Side-chain edits to a minibinder against a bacterial DUF1203 domain-containing protein

The binder covers a largely helical surface near the N terminus of a bacterial DUF1203 domain-containing protein. Prolines, alanines, leucines and phenylalanines lie there among several glutamates and an arginine, with a strand and nearby loops completing the site.

Target sequence: MPFQIRALPFEPFAPLFALSDEELRARRAVRRVVDRTPGFPCRVSLRDAEPGETVLLVHYEHQPADSPYRAGHAIYVRAGAAEARPAVGEVPDVLRRRLLSVRAFDDTAMMLGAEVVDGNDLAPLIDRFFDDPRVAYLHLHNAKPGCYAARVDRLQPPSPGDTT

Starting sequence of the 86-residue binder: MSDRELLSLLMDAYMAFVFYKYDNPRGSDRDFLRDYLRNRRSGRKLARAFREDPELKDRMLDLMQESYYGKDPLLFGRKAGLLRER

All structures and binding effects here are computed rather than measured, and await experimental testing. Each variant is made from, and compared with, the parent sequence, meaning the best design up to that point.

The first variant carries M11K in binder helix 1, where Met11 rests against target Pro15, Leu16, Leu19 and Arg27. Upon this edit, the complex is predicted to form far less readily, and the parent sequence stands. No reliable bound arrangement emerges, probably because lysine brings a positive charge into a mostly nonpolar patch beside an arginine.

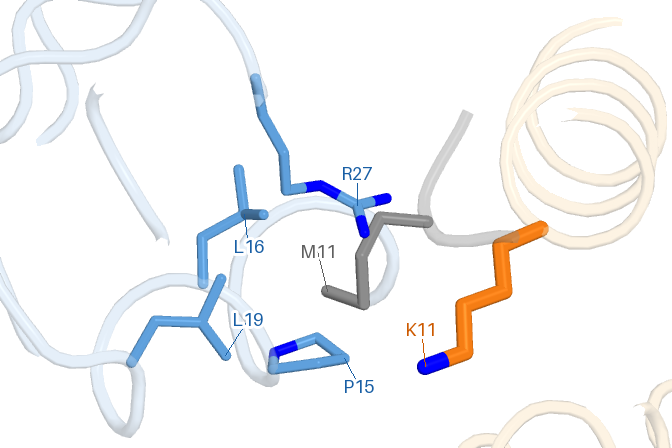
M11K near target Pro15, Leu16, Leu19 and Arg27, with the old side chain gray, the new one orange and target residues blue. Here and below, any dashes link polar atoms that lie close in one sampled model; the text goes by what most predictions agree on, which may be fewer bonds.

Y68W replaces a helix 4 tyrosine that has no steady target contact. The edit greatly destabilizes the modelled complex and is dropped. Trp68 meets target Glu11 and the binder shifts, gaining contacts with target Arg6 and Pro64 while its own Arg4, Leu7 and Tyr14 lose theirs. The larger ring may pull helix 1 out of position.

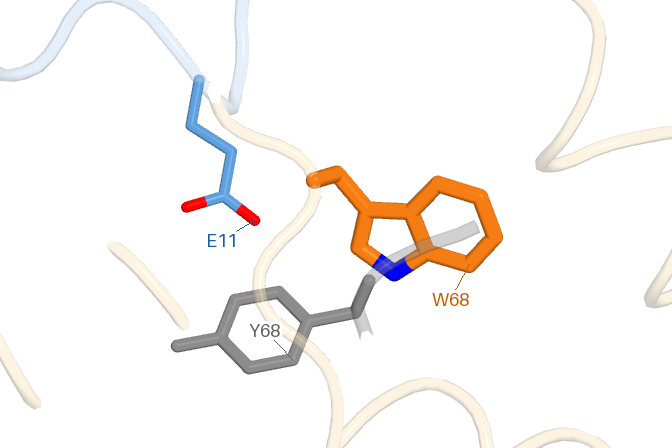
Y68W beside target Glu11.

The next variant combines M11V, D12W, V18F and G77R. In the parent sequence, Met11 covers the patch around target Leu16, Asp12 forms a salt bridge with target Arg27, Val18 touches target Glu11 and Pro12, and Gly77 in helix 5 grazes the surface. The variant is predicted to be much the weaker binder and is discarded. Trp12 reaches target Ala29 and Val58, Phe18 adds target Pro9, and Arg77 hydrogen-bonds to the backbone of target Ala18. The added bulk may explain why the binder shifts and its Arg4 and Leu7 disengage, but no single edit can be blamed.

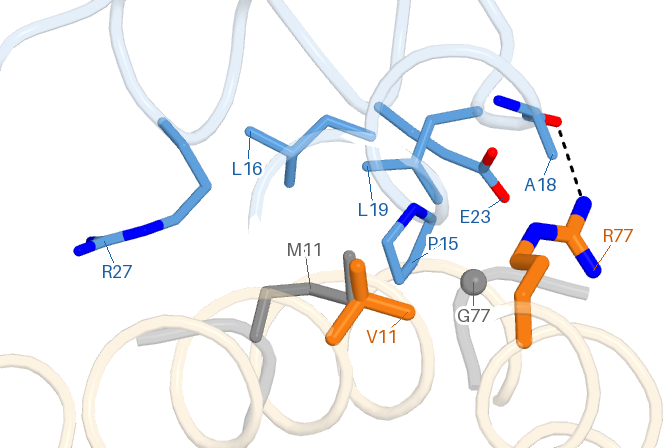
M11V and G77R with target Pro15, Leu16, Ala18, Leu19, Glu23 and Arg27.

L7V, F19M, Y22L and R40K come together. On helix 1, Leu7 touches target Glu23, Phe19 nestles among target Pro9, Pro12, Phe13 and Tyr60, and Tyr22 touches target Pro9 and hydrogen-bonds to Glu83. Loop residue Arg40 pairs with target Glu61. In the predictions, this binder falls far behind the parent sequence, which is retained. Met19 and Leu22 keep only the proline contacts, while Val7 and Lys40 scarcely reach the target, suggesting a cumulative loss of packing and polar bonds.

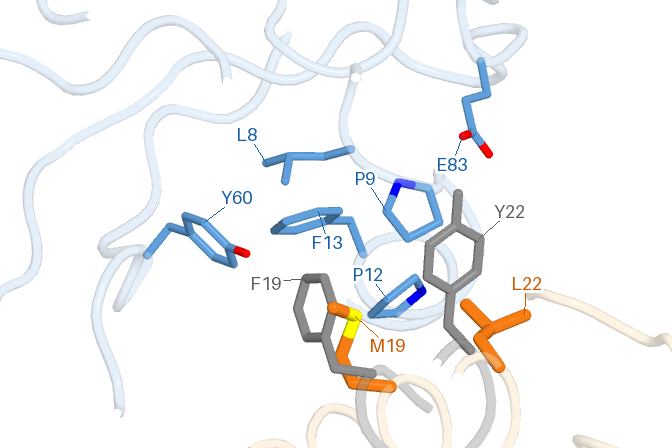
F19M and Y22L with target Pro9, Pro12, Phe13, Tyr60 and Glu83.

D12T changes the helix 1 aspartate that pairs with target Arg27. Upon this edit, the complex is expected to form more readily, and the variant becomes the parent sequence. Thr12 holds the same arginine through a hydrogen bond. A neutral hydroxyl may cost less to withdraw from water, although the contacts alone do not explain the gain.

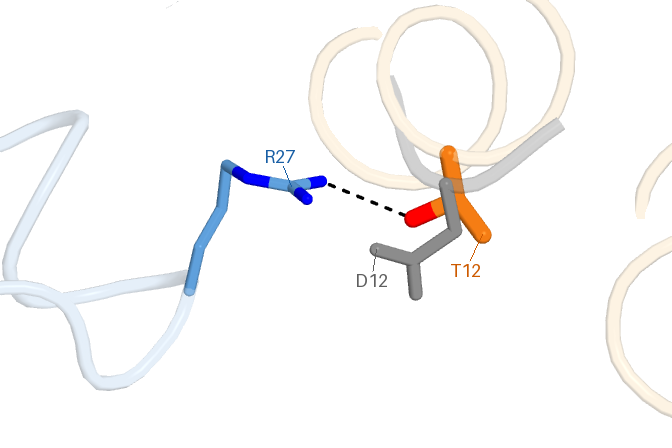
D12T beside target Arg27.

M11V, T12D, P73Y and L74D follow. Met11 lies on the patch around target Leu16 and Thr12 bonds to target Arg27; in helix 5, Pro73 skims target Ala14 and Pro15, and Leu74 touches target Phe17 and Ala18. Together the edits stabilize the modelled complex, and all are carried forward. Val11 makes only faint contact, Asp12 restores the salt bridge, Tyr73 lies against target Glu11, and Asp74 meets target Ala14. The new helix 5 contacts may offset the lost methionine packing, but this variant cannot apportion credit.

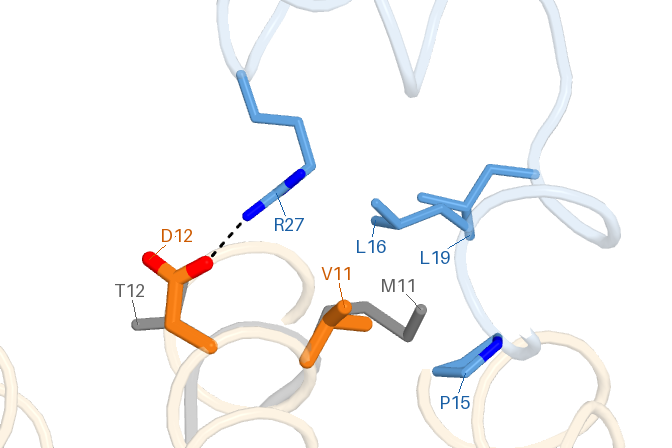
M11V and T12D with target Pro15, Leu16, Leu19 and Arg27.

The Y73P variant puts proline back in place of the tyrosine touching target Glu11. It is predicted to be the weaker binder by a wide margin, so Tyr73 stays. Pro73 only brushes the surface, and binder Met15 and Asp74 lose target Pro12 and Ala14, respectively. This isolated reversal suggests that the tyrosine helps seat both helices.

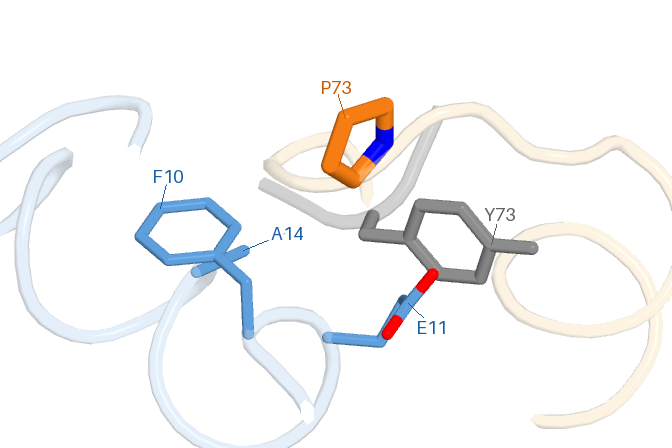
Y73P with target Phe10, Glu11 and Ala14.

M15I and V18L alter helix 1, where Met15 contacts target Pro12, Phe13 and Leu16, and Val18 contacts target Glu11 and Pro12. The binder is computed to underperform the parent sequence and is set aside. Ile15 misses target Phe13, and Leu18 trades target Glu11 for Pro15. Both remain nonpolar, so shape is the likely problem at one or both positions.

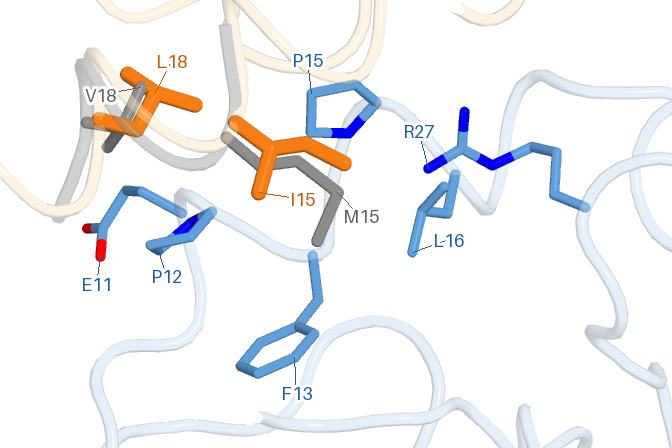
M15I and V18L with target Glu11, Pro12, Phe13, Pro15 and Leu16.

L7V and D12N replace the leucine against target Glu23 and the aspartate paired with target Arg27. Upon these edits, the complex is predicted to form less readily, and neither is kept. Val7 hardly reaches the target, while Asn12 hydrogen-bonds to the arginine. Since threonine did well without the salt bridge, the shortened residue 7 is the likelier cause, though it is not tested alone.

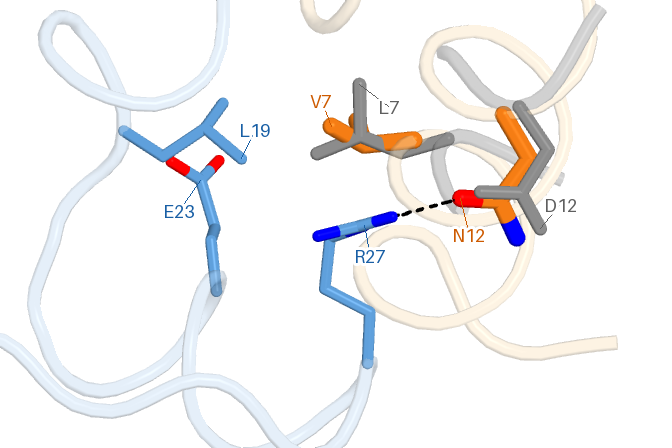
L7V and D12N with target Leu19, Glu23 and Arg27.

Y22R and D74N change the tyrosine that meets target Pro9 and Glu83 and the aspartate resting on target Ala14. The pair stabilizes the computed complex and enters the parent sequence. Arg22 keeps the proline contact and forms a salt bridge with target Glu83, while Asn74 hydrogen-bonds to the backbone of target Ala14. Either could help: arginine complements the acid, and an amide can donate a hydrogen bond that a carboxylate cannot.

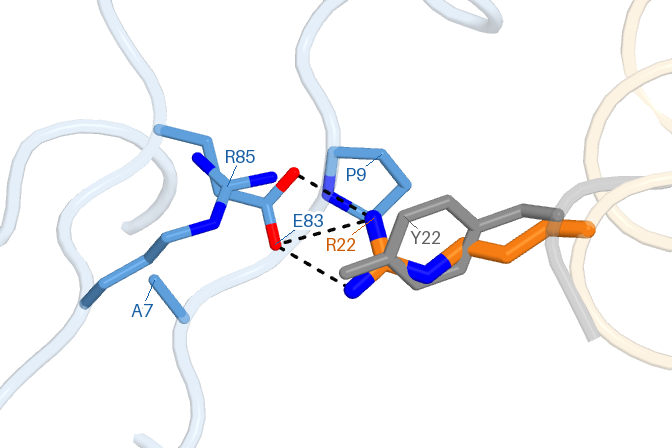
Y22R with target Ala7, Pro9, Glu83 and Arg85.

The R40H variant replaces the loop arginine that pairs with target Glu61. It is predicted to bind neither more strongly nor more weakly, and Arg40 remains. His40 has no lasting target contact, which suggests that this salt bridge contributes little, perhaps because water competes for both charges.

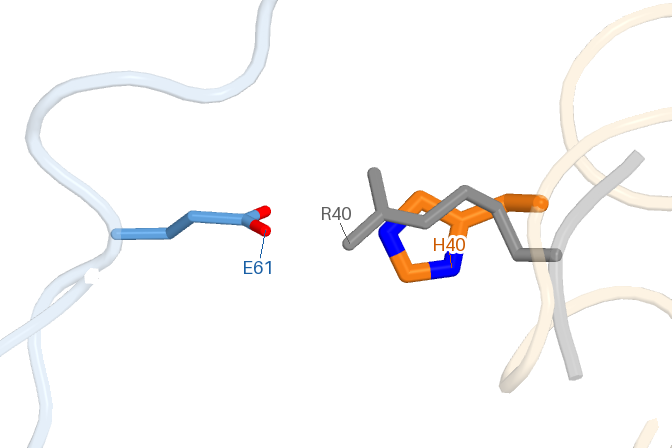
R40H near target Glu61.

M15L exchanges the methionine lying against target Pro12, Phe13 and Leu16. In the modelling, this binder greatly underperforms the parent sequence, which keeps Met15. The variant cannot be placed on the target with confidence. Together with the isoleucine result, this suggests that the site suits a flexible, unbranched chain better than a branched one.

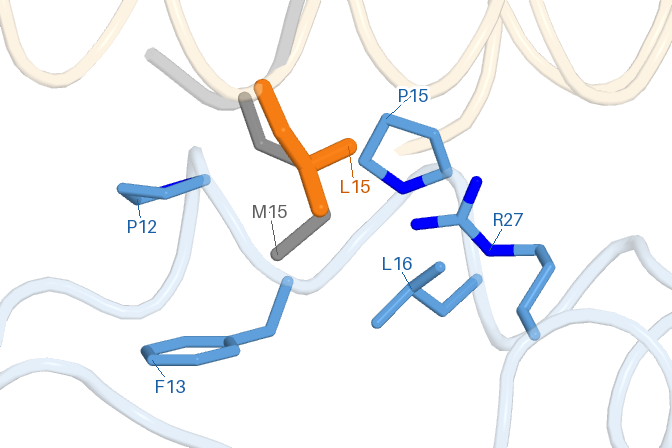
M15L with target Pro12, Phe13, Pro15, Leu16 and Arg27.

R4D reverses a charge early in helix 1, where Arg4 now touches target Ala26 and forms a salt bridge with target Glu22. The edit leaves predicted stability about unchanged and is not adopted. Asp4 keeps the alanine contact but sits near the like charges of target Glu22 and Glu23. Solvent may screen the repulsion at this end of the interface.

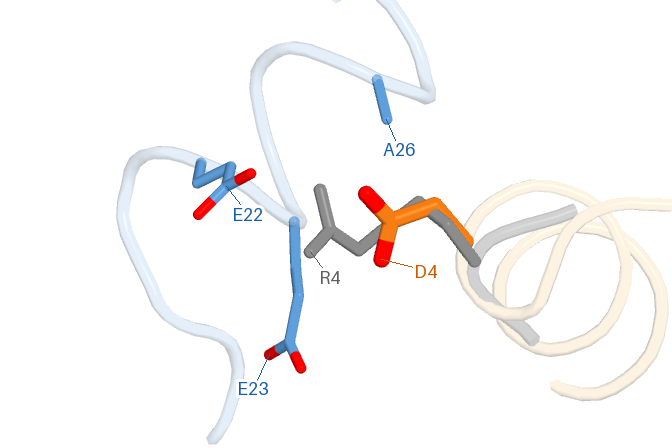
R4D with target Glu22, Glu23 and Ala26.

Y14W, F19M, R22Y and G77R are made together. Tyr14 touches target Pro15, Phe19 sits among the target's prolines and aromatic rings, Arg22 pairs with target Glu83, and Gly77 skims target Pro15, Ala18 and Leu19. The set greatly destabilizes the modelled complex and is dropped. With no dependable bound structure, the cause is unresolved, though F19M and G77R each appeared in an earlier unfavorable combination.

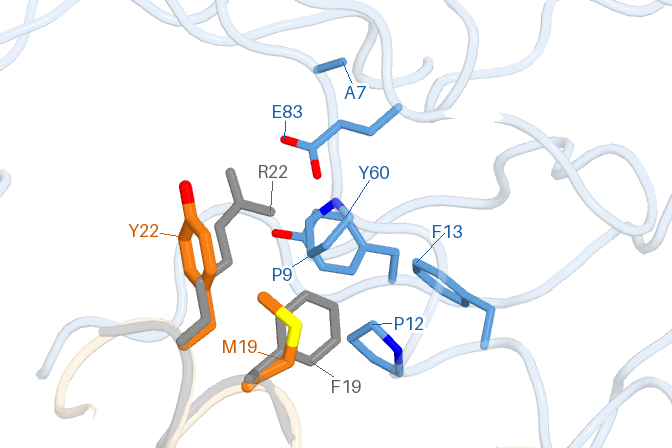
F19M and R22Y, overlaid on the parent's pose, with target Pro9, Pro12, Phe13, Tyr60 and Glu83.

The L7K variant replaces a leucine that now lies against target Leu19 and Glu23. It is expected to be much the weaker binder, so Leu7 stays. Lys7 forms a salt bridge with target Glu23, and binder Ser8 hydrogen-bonds to target Arg27, but binder Arg4, Val18 and Asn74 lose contacts. The new polar bonds apparently cannot replace the nonpolar fit of leucine.

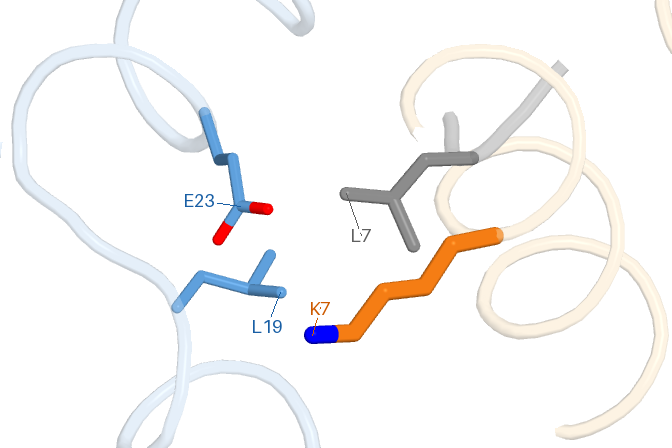
L7K with target Leu19 and Glu23.

V18A and R22L alter the valine against target Glu11 and Pro12 and the arginine against target Pro9 and Glu83. This binder is predicted to perform far below the parent sequence and is not kept. Ala18 retains only target Pro12, Leu22 touches both prolines but cannot pair with the acid, and binder Asn74 loses its hydrogen bond. Reduced packing and the missing salt bridge may both contribute.

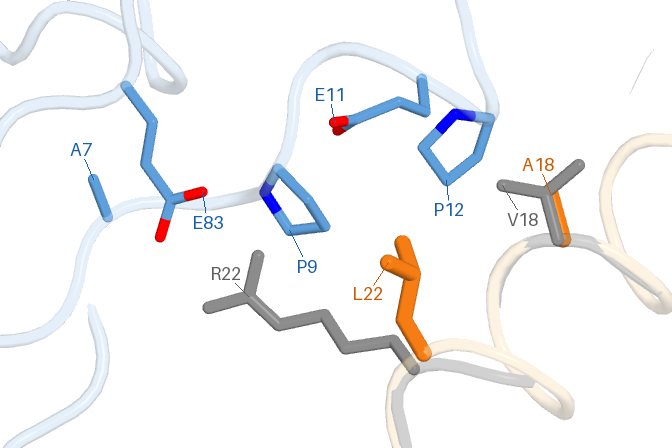
R22L and V18A with target Pro9, Glu11, Pro12 and Glu83.

The best design overall is the one produced by Y22R and D74N. It differs from the start by M11V, Y22R, P73Y and L74N, and is predicted to bind far better, with a confidently modelled interface.

Final sequence: MSDRELLSLLVDAYMAFVFYKRDNPRGSDRDFLRDYLRNRRSGRKLARAFREDPELKDRMLDLMQESYYGKDYNLFGRKAGLLRER

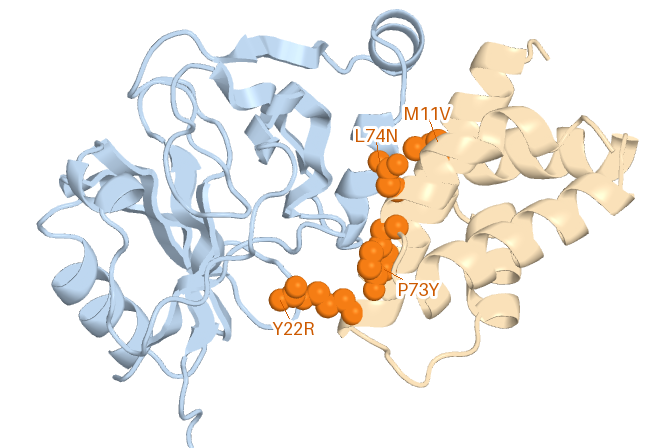
The final complex, with the target pale blue, the binder pale orange and side chains that differ from the start as orange spheres.

The predictions favor a binder whose helix 1 presents a closely fitted, largely nonpolar face: Leu7 against target Leu19 and Glu23, unbranched Met15 against target Pro12, Phe13 and Leu16, and Val18 against target Glu11 and Pro12. Aromatic Tyr14 and Phe19 complete that face, although they, like Val18, were changed only in combinations. Helix 5 benefits from Tyr73 against target Glu11. Arg22 and Asn74 are favored as a pair, offering a positive charge to target Glu83 and a hydrogen bond to the backbone of target Ala14.

Binder position 11 accepts methionine or valine, position 12 accepts aspartate or threonine opposite target Arg27, and the salt bridges from positions 4 and 40 each appear dispensable. The predictions disfavor lysine at 7 or 11, branching at 15, tryptophan at 68 and a return to proline at 73, as well as added contacts that come at the expense of how helix 1 sits.